The target is the DUF4315 family protein from Bacillus cereus group, and the binder is a 93-residue minibinder.

Target sequence: MSDRIKKLEEKIANREQRIEKINDNLKDEKSRLEKDKQLLFNLKYSEVFKRLQETGVSPDEALKALDNEVEKNKLKLK
Starting binder sequence: SKKELKKLLKAAIKVIDKFIKINEGKDEKASEKLQFLKKLIKNMLKFIDNFSIKEIKEQLKFLLELIASLAKKNGLLTPSSQKTIDDILKEID

Structure prediction before any mutation:
């Protein structure tokens, strides 16, 4: 009887440890995903700004050209 | 050096934050544009090793020109903030 209880307690503890490791890995993957999204944002707009610079547009024209992109990213900022 | 560029990126962020605070409760569209430009500079600082020195210089120069234009149009620009922007631009060159 007490041997069966001890074995079940060990089994529960092992499952709890495995769940903790999975949660840690999930947390790490979520962090990596967020960093990849932030880097992708900068790479996309680096290309947009290069094209705007190459066309020789004024800062005011460049700001107007970004209006659609700013609106698109408004939901992500919040 | 990237160490110097980090200092310039941080200085640019501080200038943008001043403009956002001055504009608070005034022009929502200007605030959204300032936040968008701030996000680009903050990410450039965070991922500085993913960009060449040349890329950082060119992008920061262009972004500061956009920020100055936006600040001027919205009455956020002061002699002090204009001098800070000009000093950053001089250090890039």
């Amino acid at each position: 009887m007490s041997d069966r209880i001890k074995k079940l307690e060990e089994k529960i503890a092992n499952r709890e440890q495995r769940i903790e490791k999975i949660n840690d890995n999930l947390k790490d993957e979520k962090s990596r995903l967020e960093k990849d999204k932030q880097l992708l944002f900068n790479l996309k707009y680096s290309e947009v700004f290069k094209r705007l610079q190459e066309t020789g547009v004024s800062p005011d024209e460049a700001l107007k050209a970004l209006d659609n992109e700013v609106e698109k990213n408004k939901l992500k900022l919040k | 050096s990237k160490k110097e560029l980090k200092k310039l990126l941080k200085a640019a962020i501080k200038v943008i934050d001043k403009f956002i605070k001055i504009n608070e409760g005034k022009d929502e569209k200007a605030s959204e544009k300032l936040q968008f430009l701030k996000k680009l500079i903050k990410n450039m600082l965070k991922f500085i090793d993913n960009f060449s020195i040349k890329e950082i210089k060119e992008q920061l120069k262009f972004l500061l020109e956009l920020i100055a234009s936006l600040a001027k149009k919205n009455g956020l620009l002061t002699p002090s903030s204009q001098k800070t922007i000009d000093d950053i631009l001089k250090e890039i060159d």

All the structures and binding effects described here come from computer modelling, not from laboratory measurement.

The first design carries Lys33Asp on helix 2 of the binder, with Glu65Ser and Leu66Phe on helix 3. It ranks far lower than the starting design, which stays the incumbent. In the incumbent, Lys33 forms a salt bridge with target Asp67 and rests against target Val70, while Leu66 sits against target Pro59 and Leu63; Glu65 has only marginal contact with Pro59. The model does not settle on a pose for the variant, so its new contacts cannot be read. Aspartate at 33 would put negative charge near Asp67, a likely contributor, though the three mutations are not separated.

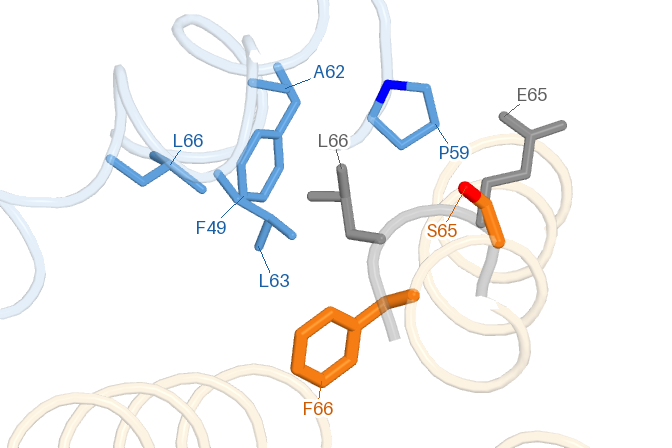
Leu66Phe and Glu65Ser laid onto the earlier design's pose, near target Phe49, Pro59, Ala62, Leu63 and Leu66, with the old side chain in gray, the new one in orange and the target's residues in blue. In every panel, a dashed line is a polar contact in that particular model; the text follows the consensus of the predictions, so the two can differ.

Next come Lys33Arg and Phe36Leu, both on helix 2. The modelled interface is essentially unchanged, and the incumbent stays. Arg33 keeps the salt bridge with target Asp67 and now reaches target Leu63 instead of Val70. Leu36 still covers target Phe41, Tyr45 and Val70, swapping Asn73 for Leu66. Elsewhere, binder Glu32 loses its salt bridge with target Lys74. The level result probably reflects how much is conserved: position 33 stays positive and position 36 stays hydrophobic.

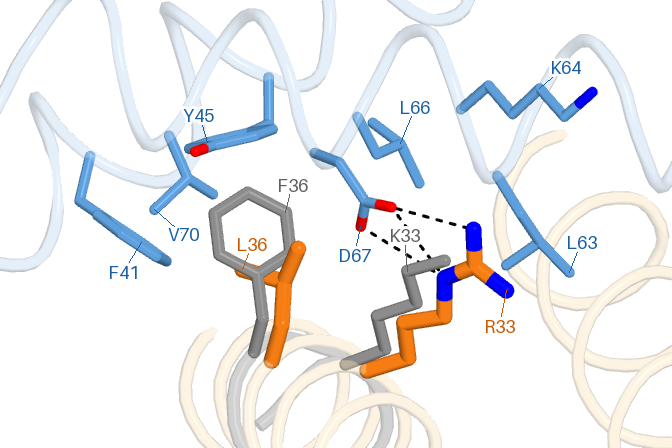
Phe36Leu and Lys33Arg, with target Phe41, Tyr45, Leu63, Lys64, Leu66, Asp67 and Val70.

The following design combines Leu40Phe and Phe47Asn on helix 2 with Phe62Met on helix 3. It is computed to be neutral, so none of the three is kept. Phe40 holds on to target Phe41, Asn42, Tyr45 and Phe49, adds Ser46, and retains the hydrogen bond from its own backbone to Asn42. Asn47 gives up contact with target Lys35 but keeps Leu39 and forms a hydrogen bond with Gln38. Met62 still meets Phe49 but no longer Gln53. Gains and losses may cancel here, but the contacts cannot show which mutation does what.

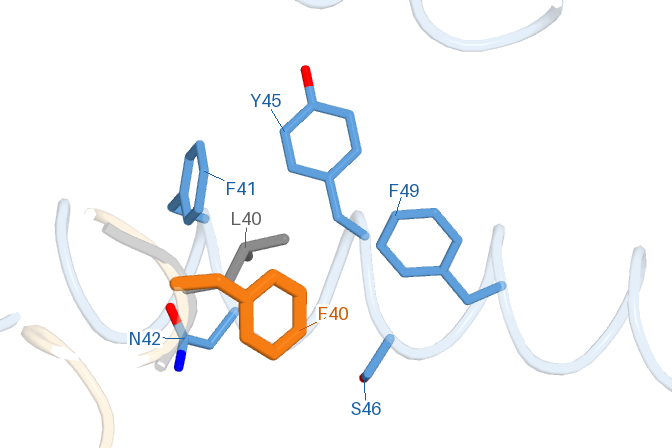
Leu40Phe, with target Phe41, Asn42, Tyr45, Ser46 and Phe49.

Glu32Gln on helix 2 is then tried with Glu65Val and Leu70Phe on helix 3. The design is expected to hurt binding, and the incumbent is unchanged. Glu32 had paired with target Lys74 while lying uncomfortably close to target Glu71; neutral Gln32 ends both interactions and only grazes Leu77. Val65 still has slight contact with Pro59, and Phe70 packs more fully against target Leu63. Ser69 also loses its hydrogen bond to target Asp60. Losing the charge pair with Lys74 may contribute, although the same loss accompanied a neutral result two designs earlier.

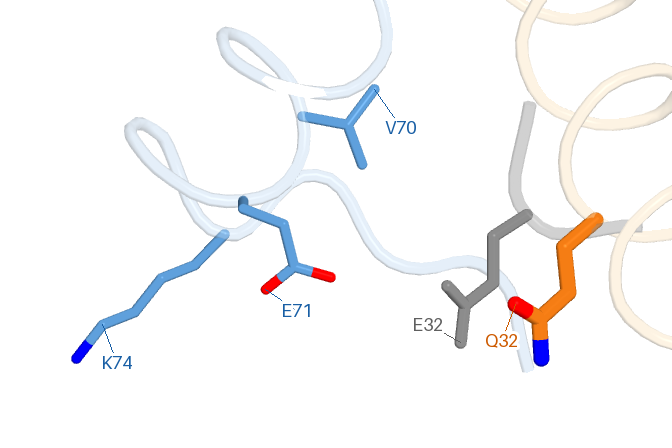
Glu32Gln, with target Val70, Glu71 and Lys74.

Lys29Arg and Leu40Phe, both on helix 2, make up the next design. It is predicted to bind far more tightly and becomes the new incumbent, so both mutations carry forward. Lys29 had no steady partner; Arg29 forms a salt bridge with target Glu71, despite the nearby like charge of Lys74. Phe40 again adds Ser46 to the contacts leucine made and keeps its backbone hydrogen bond to Asn42. On helix 3, Gln59 now touches Phe49 and Phe62 touches Leu52. A larger aromatic side chain among Phe41, Tyr45 and Phe49 plausibly helps, but the pair is not separated.

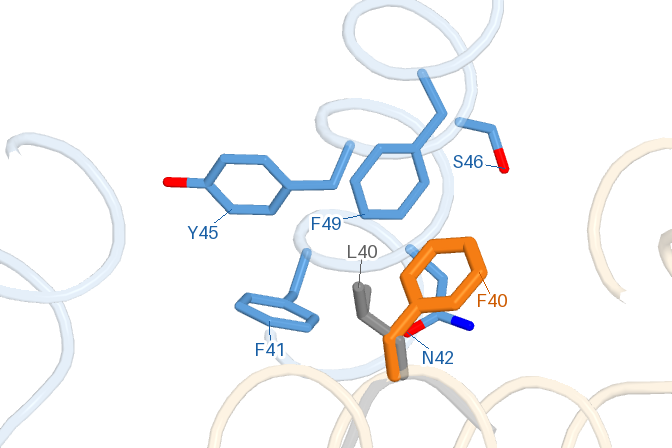
Leu40Phe, with target Phe41, Asn42, Tyr45, Ser46 and Phe49.

Three helix 2 mutations follow: Lys39Asp, Lys46Arg and Phe47Ile. The design ranks lower, leaving the incumbent in place. Asp39 keeps contact with target Leu77 but loses Phe41, probably because aspartate is much shorter than lysine. Arg46 lies against Gln38 where lysine had formed a hydrogen bond. Ile47 keeps Gln38 and Leu39 and gains Asn42, but drops Lys35. Nearby, Asn43 also loses its contacts with target Asn42.

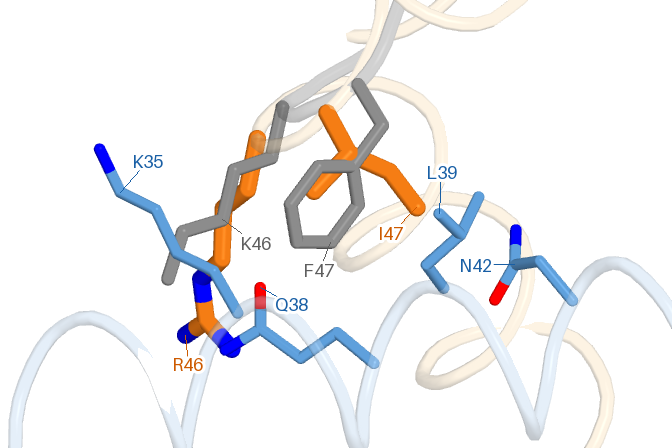
Phe47Ile and Lys46Arg, with target Lys35, Gln38, Leu39 and Asn42.

Asn43Gln and Phe47Tyr on helix 2 join Ser69Leu on helix 3. The modelled interface deteriorates badly, and the incumbent holds. The binder shifts on the target. Gln43 trades its hydrogen bond with Asn42 for contact with Phe41 and Tyr45, while Tyr47 leaves Lys35, Gln38 and Leu39 for Phe41. Leu69 gains target Leu63 beside Pro59 but gives up the hydrogen bond to Asp60. Tyrosine's added polar group may fit poorly where phenylalanine met Leu39, though the shift makes any single cause uncertain.

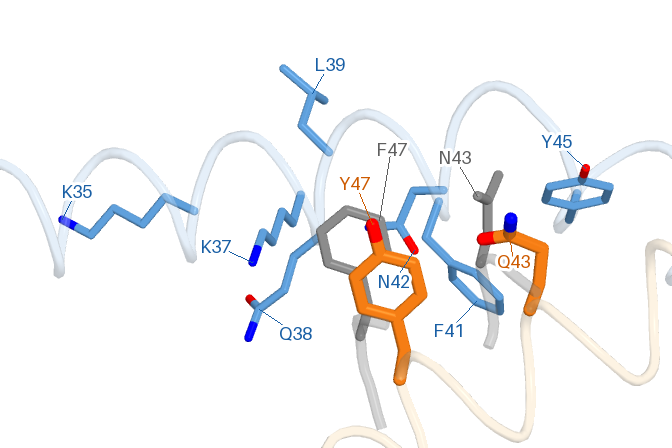
Phe47Tyr and Asn43Gln, with target Lys35, Lys37, Gln38, Leu39, Phe41, Asn42 and Tyr45.

Ser69Thr on helix 3 and Glu91Lys on helix 4 are tested together. The design ranks level with the incumbent, which is retained. Thr69 keeps Pro59 and adds target Leu63, but loses the hydrogen bond to Asp60. Position 91 has no steady contact with the target before or after. Threonine's extra methyl group may offset the lost hydrogen bond.

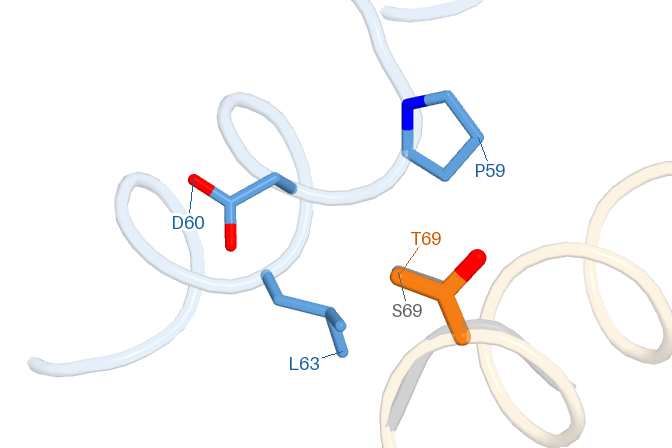
Ser69Thr, with target Pro59, Asp60 and Leu63.

The next design has Phe36Ile and Lys46Met on helix 2 and Leu70Ala on helix 3. It is computed to be strongly unfavorable and is set aside. Ile36 still meets target Phe41, Tyr45 and Val70 but loses Glu69 and Asn73. Met46 cannot replace lysine's hydrogen bond to Gln38 and has no steady contact, whereas Ala70 does touch target Leu63. Glu32 and Lys33 also lose contacts. Isoleucine's smaller side chain may cover this patch less well, but the contacts alone do not account for so large a drop.

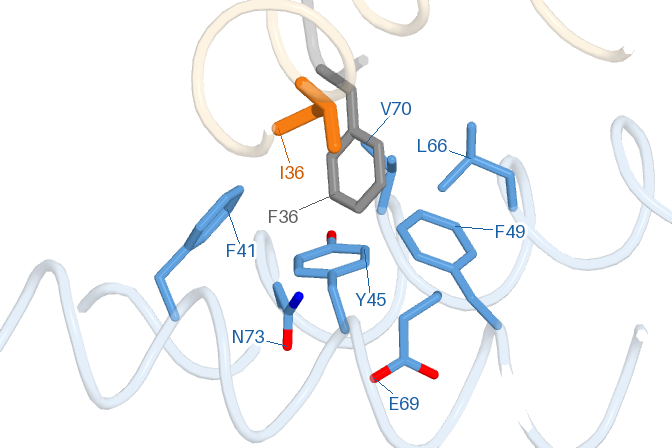
Phe36Ile, with target Phe41, Tyr45, Phe49, Leu66, Glu69, Val70 and Asn73.

Leu37Glu and Phe40Leu on helix 2 are combined with Gln59Pro on helix 3. This design ranks far lower, and the incumbent remains. Phe40 had been surrounded by target Phe41, Asn42, Tyr45, Ser46 and Phe49; Gln59 had touched Ser46 and Phe49, and Leu37 only brushed Phe49. No dependable pose emerges for the variant. Giving up the aromatic ring at 40 is one plausible contributor among three.

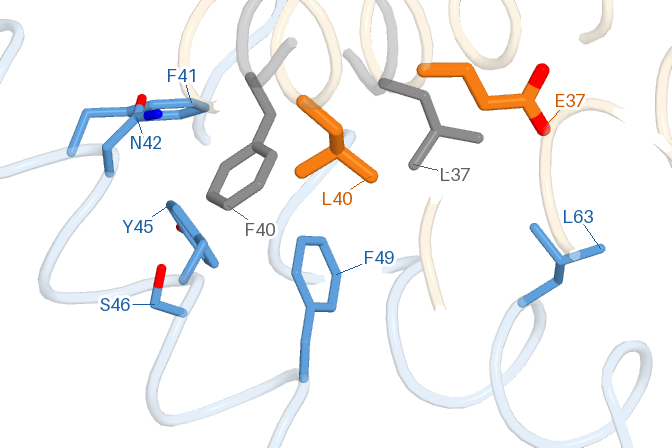
Phe40Leu and Leu37Glu laid onto the earlier design's pose, near target Phe41, Asn42, Tyr45, Ser46, Phe49 and Leu63.

Lys18Asp on helix 1, Lys33Arg on helix 2 and Leu63Val on helix 3 come next. The modelled interface improves, and all three mutations pass into the new incumbent. Position 18 has no steady target contact either way. Arg33 keeps its salt bridge with Asp67 and exchanges Val70 for target Leu63; Val63 still rests on Phe49. Phe36 now reaches Phe49 too, while Arg29 loses its salt bridge with Glu71 and Ser69 its hydrogen bond to Asp60. Retaining positive charge opposite Asp67 fits the result, but the contacts do not pinpoint the source of the gain.

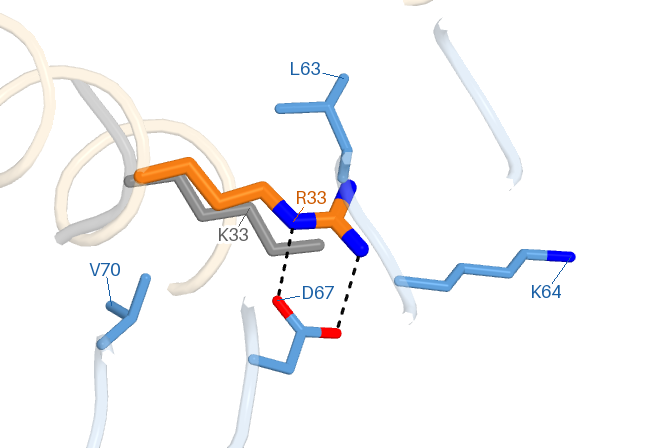
Lys33Arg, with target Leu63, Lys64, Asp67 and Val70.

Gln35Glu and Asn43Gln on helix 2 are paired with Phe62Asn on helix 3. The design is expected to hurt binding severely, so the incumbent stands. Before the change, Gln35 touches Leu77, Asn43 hydrogen-bonds to Asn42 and to the backbone of Gln38, and Phe62 lies against Phe49, Leu52 and Gln53. The variant has no pose reliable enough to compare. Polar asparagine is probably a poor substitute for phenylalanine beside Phe49 and Leu52, but the mutations are not isolated.

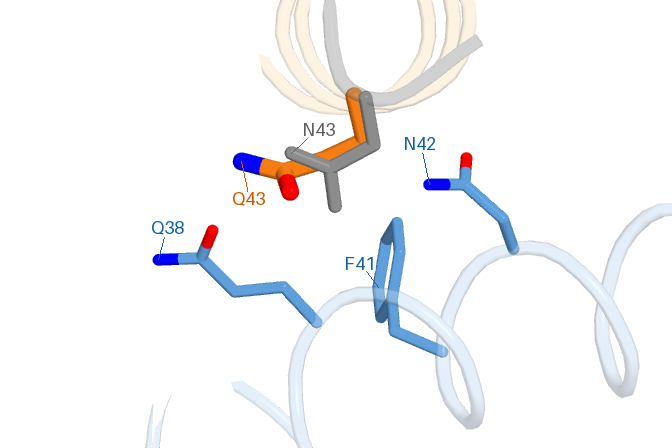
Asn43Gln, with target Gln38, Phe41 and Asn42.

Met44Asp on helix 2 and Glu58Met on helix 3 follow. Predicted binding barely moves, and the incumbent is kept. Asp44 forms a hydrogen bond with target Asn42, where methionine made only slight contact. Met58 hydrogen-bonds to Gln53 through its backbone. Against these gains, Gln35 and Lys39 both lose Leu77, and Gln59 loses its hydrogen bond to the backbone of Ser46. The mixed changes are consistent with a neutral result.

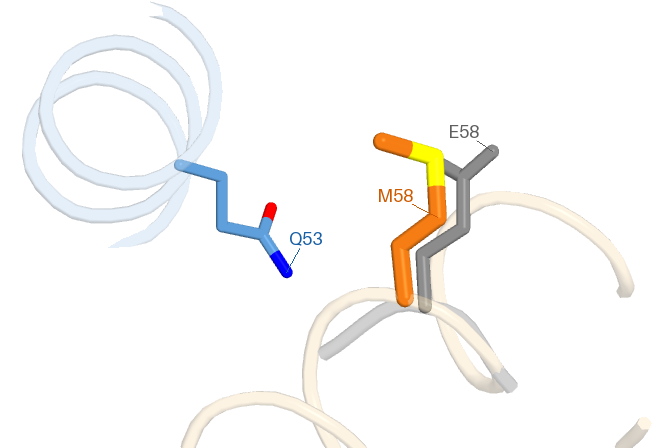
Glu58Met, with target Gln53.

Phe40Leu and Phe47Asn on helix 2 now appear with Leu66Val on helix 3. The design is predicted to bind far more weakly and is not adopted. In the incumbent, Phe40 fills the patch around Phe41, Tyr45 and Phe49, Phe47 covers Lys35, Gln38 and Leu39, and Leu66 meets Pro59 and target Leu63. No trustworthy pose is available afterwards. All three mutations shrink a hydrophobic side chain or replace it with a polar one, so reduced hydrophobic cover is a reasonable inference.

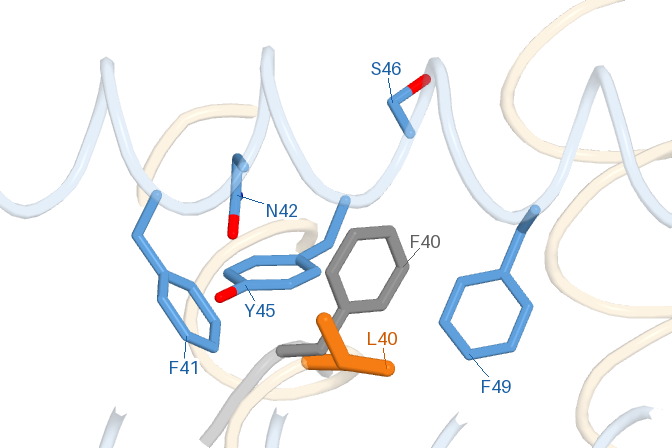
Phe40Leu, with target Phe41, Asn42, Tyr45, Ser46 and Phe49.

Met44Asn and Phe47Glu on helix 2 are joined by Phe51Trp in the loop that follows. The design ranks far below the incumbent, which is unchanged. Phe47 had covered Lys35, Gln38 and Leu39, and Phe51 had touched Leu39, Asn42 and Leu43; Met44 contributed little. The variant's pose is too uncertain to interpret. A charged glutamate probably suits Leu39 poorly, even with Lys35 nearby, but tryptophan's part remains unknown.

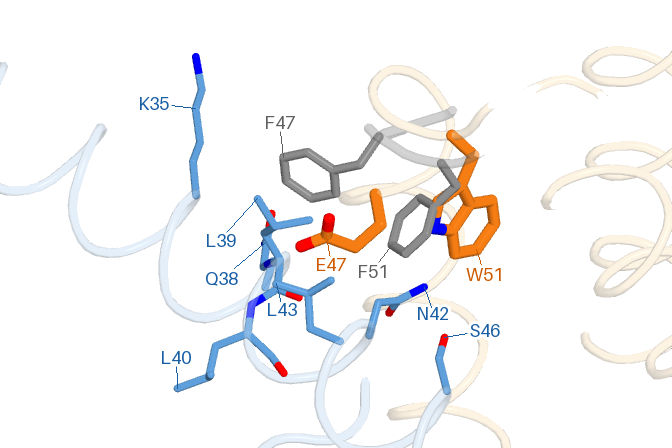
Phe51Trp and Phe47Glu laid onto the earlier design's pose, near target Lys35, Gln38, Leu39, Leu40, Asn42, Leu43 and Ser46.

Arg33Lys and Phe40Leu on helix 2 meet Val63Leu on helix 3. The modelled interface deteriorates sharply, and the incumbent survives. Lys33 keeps the salt bridge with Asp67, and Leu63 still touches Phe49. Leu40 loses Ser46 but keeps its other contacts, including the backbone hydrogen bond. Phe36 and Gln59 both lose Phe49. Since the changes at 33 and 63 restore residues from an earlier incumbent that ranked only somewhat lower, the size of this drop points toward losing Phe40, without proving it.

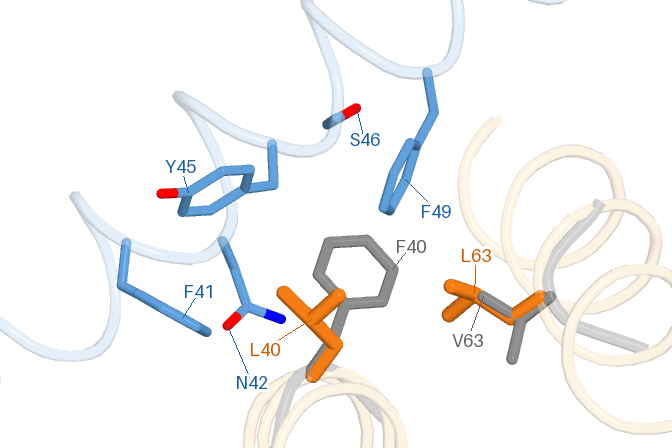
Phe40Leu and Val63Leu, with target Phe41, Asn42, Tyr45, Ser46 and Phe49.

Phe36Lys on helix 2 is tried with Val63Ile on helix 3. The design is computed to be highly unfavorable, and the incumbent is retained. Phe36 had touched Phe41, Tyr45, Phe49, Glu69, Val70 and Asn73; Lys36 keeps only Val70. Ile63 still meets Phe49, while Glu32 loses its salt bridge with Lys74. A charged side chain is likely a poor match for the hydrophobic and aromatic residues that phenylalanine covered.

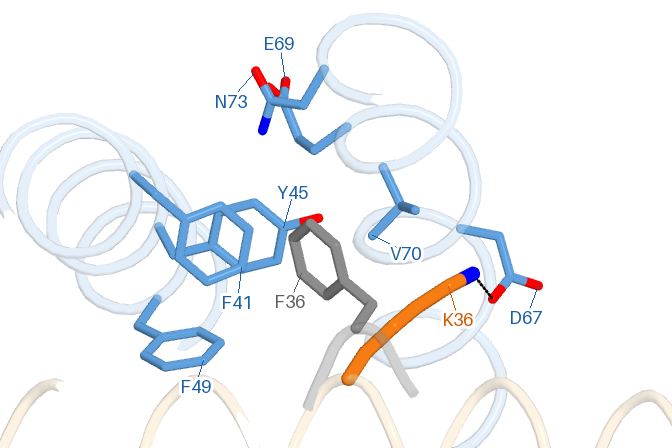
Phe36Lys, with target Phe41, Tyr45, Phe49, Asp67, Glu69, Val70 and Asn73.

The best design overall is therefore the one that introduced Lys18Asp, Lys33Arg and Leu63Val on top of Lys29Arg and Leu40Phe. It ranks far higher than the starting design.

Final binder sequence: SKKELKKLLKAAIKVIDDFIKINEGKDERASERLQFLKKFIKNMLKFIDNFSIKEIKEQLKFVLELIASLAKKNGLLTPSSQKTIDDILKEID

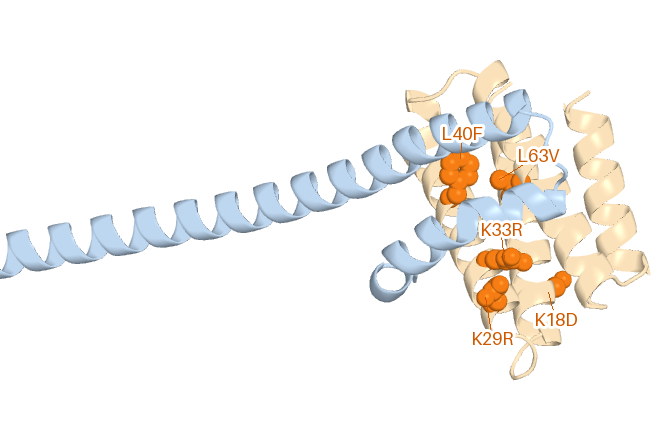
The whole final complex, with the target in pale blue, the binder in pale orange and the side chains that differ from the start as orange spheres.

The predictions favor a binder that lays a hydrophobic face of helix 2 along this target and supports it with helix 3. Position 40 is the clearest case: phenylalanine suits the patch formed by target Phe41, Tyr45, Ser46 and Phe49, and every return to leucine ranks far lower, though always alongside other mutations. Position 36 also favors a large hydrophobic side chain. Leucine is tolerated once, whereas the designs with isoleucine or lysine fall far behind. At 47, phenylalanine over Lys35, Gln38 and Leu39 is the safest choice; asparagine passes once in a neutral combination, but no replacement there is part of an improvement.

Around this core, position 33 should carry a positive charge facing Asp67, with arginine or lysine both able to form the salt bridge and aspartate best avoided. Arginine at 29 can reach the acidic residues Glu71 or Asp67. Asparagine at 43 is worth keeping for its hydrogen bonds with Gln38 and Asn42, since both designs with glutamine rank far lower, again in combinations. On helix 3, position 62 favors a hydrophobic side chain, with methionine tolerated and asparagine doubtful, while valine, leucine and isoleucine at 63 all maintain contact with Phe49. Position 69 appears more forgiving, as threonine is neutral there. The main things to avoid are polar or charged replacements in the hydrophobic core and negative charge opposite Asp67.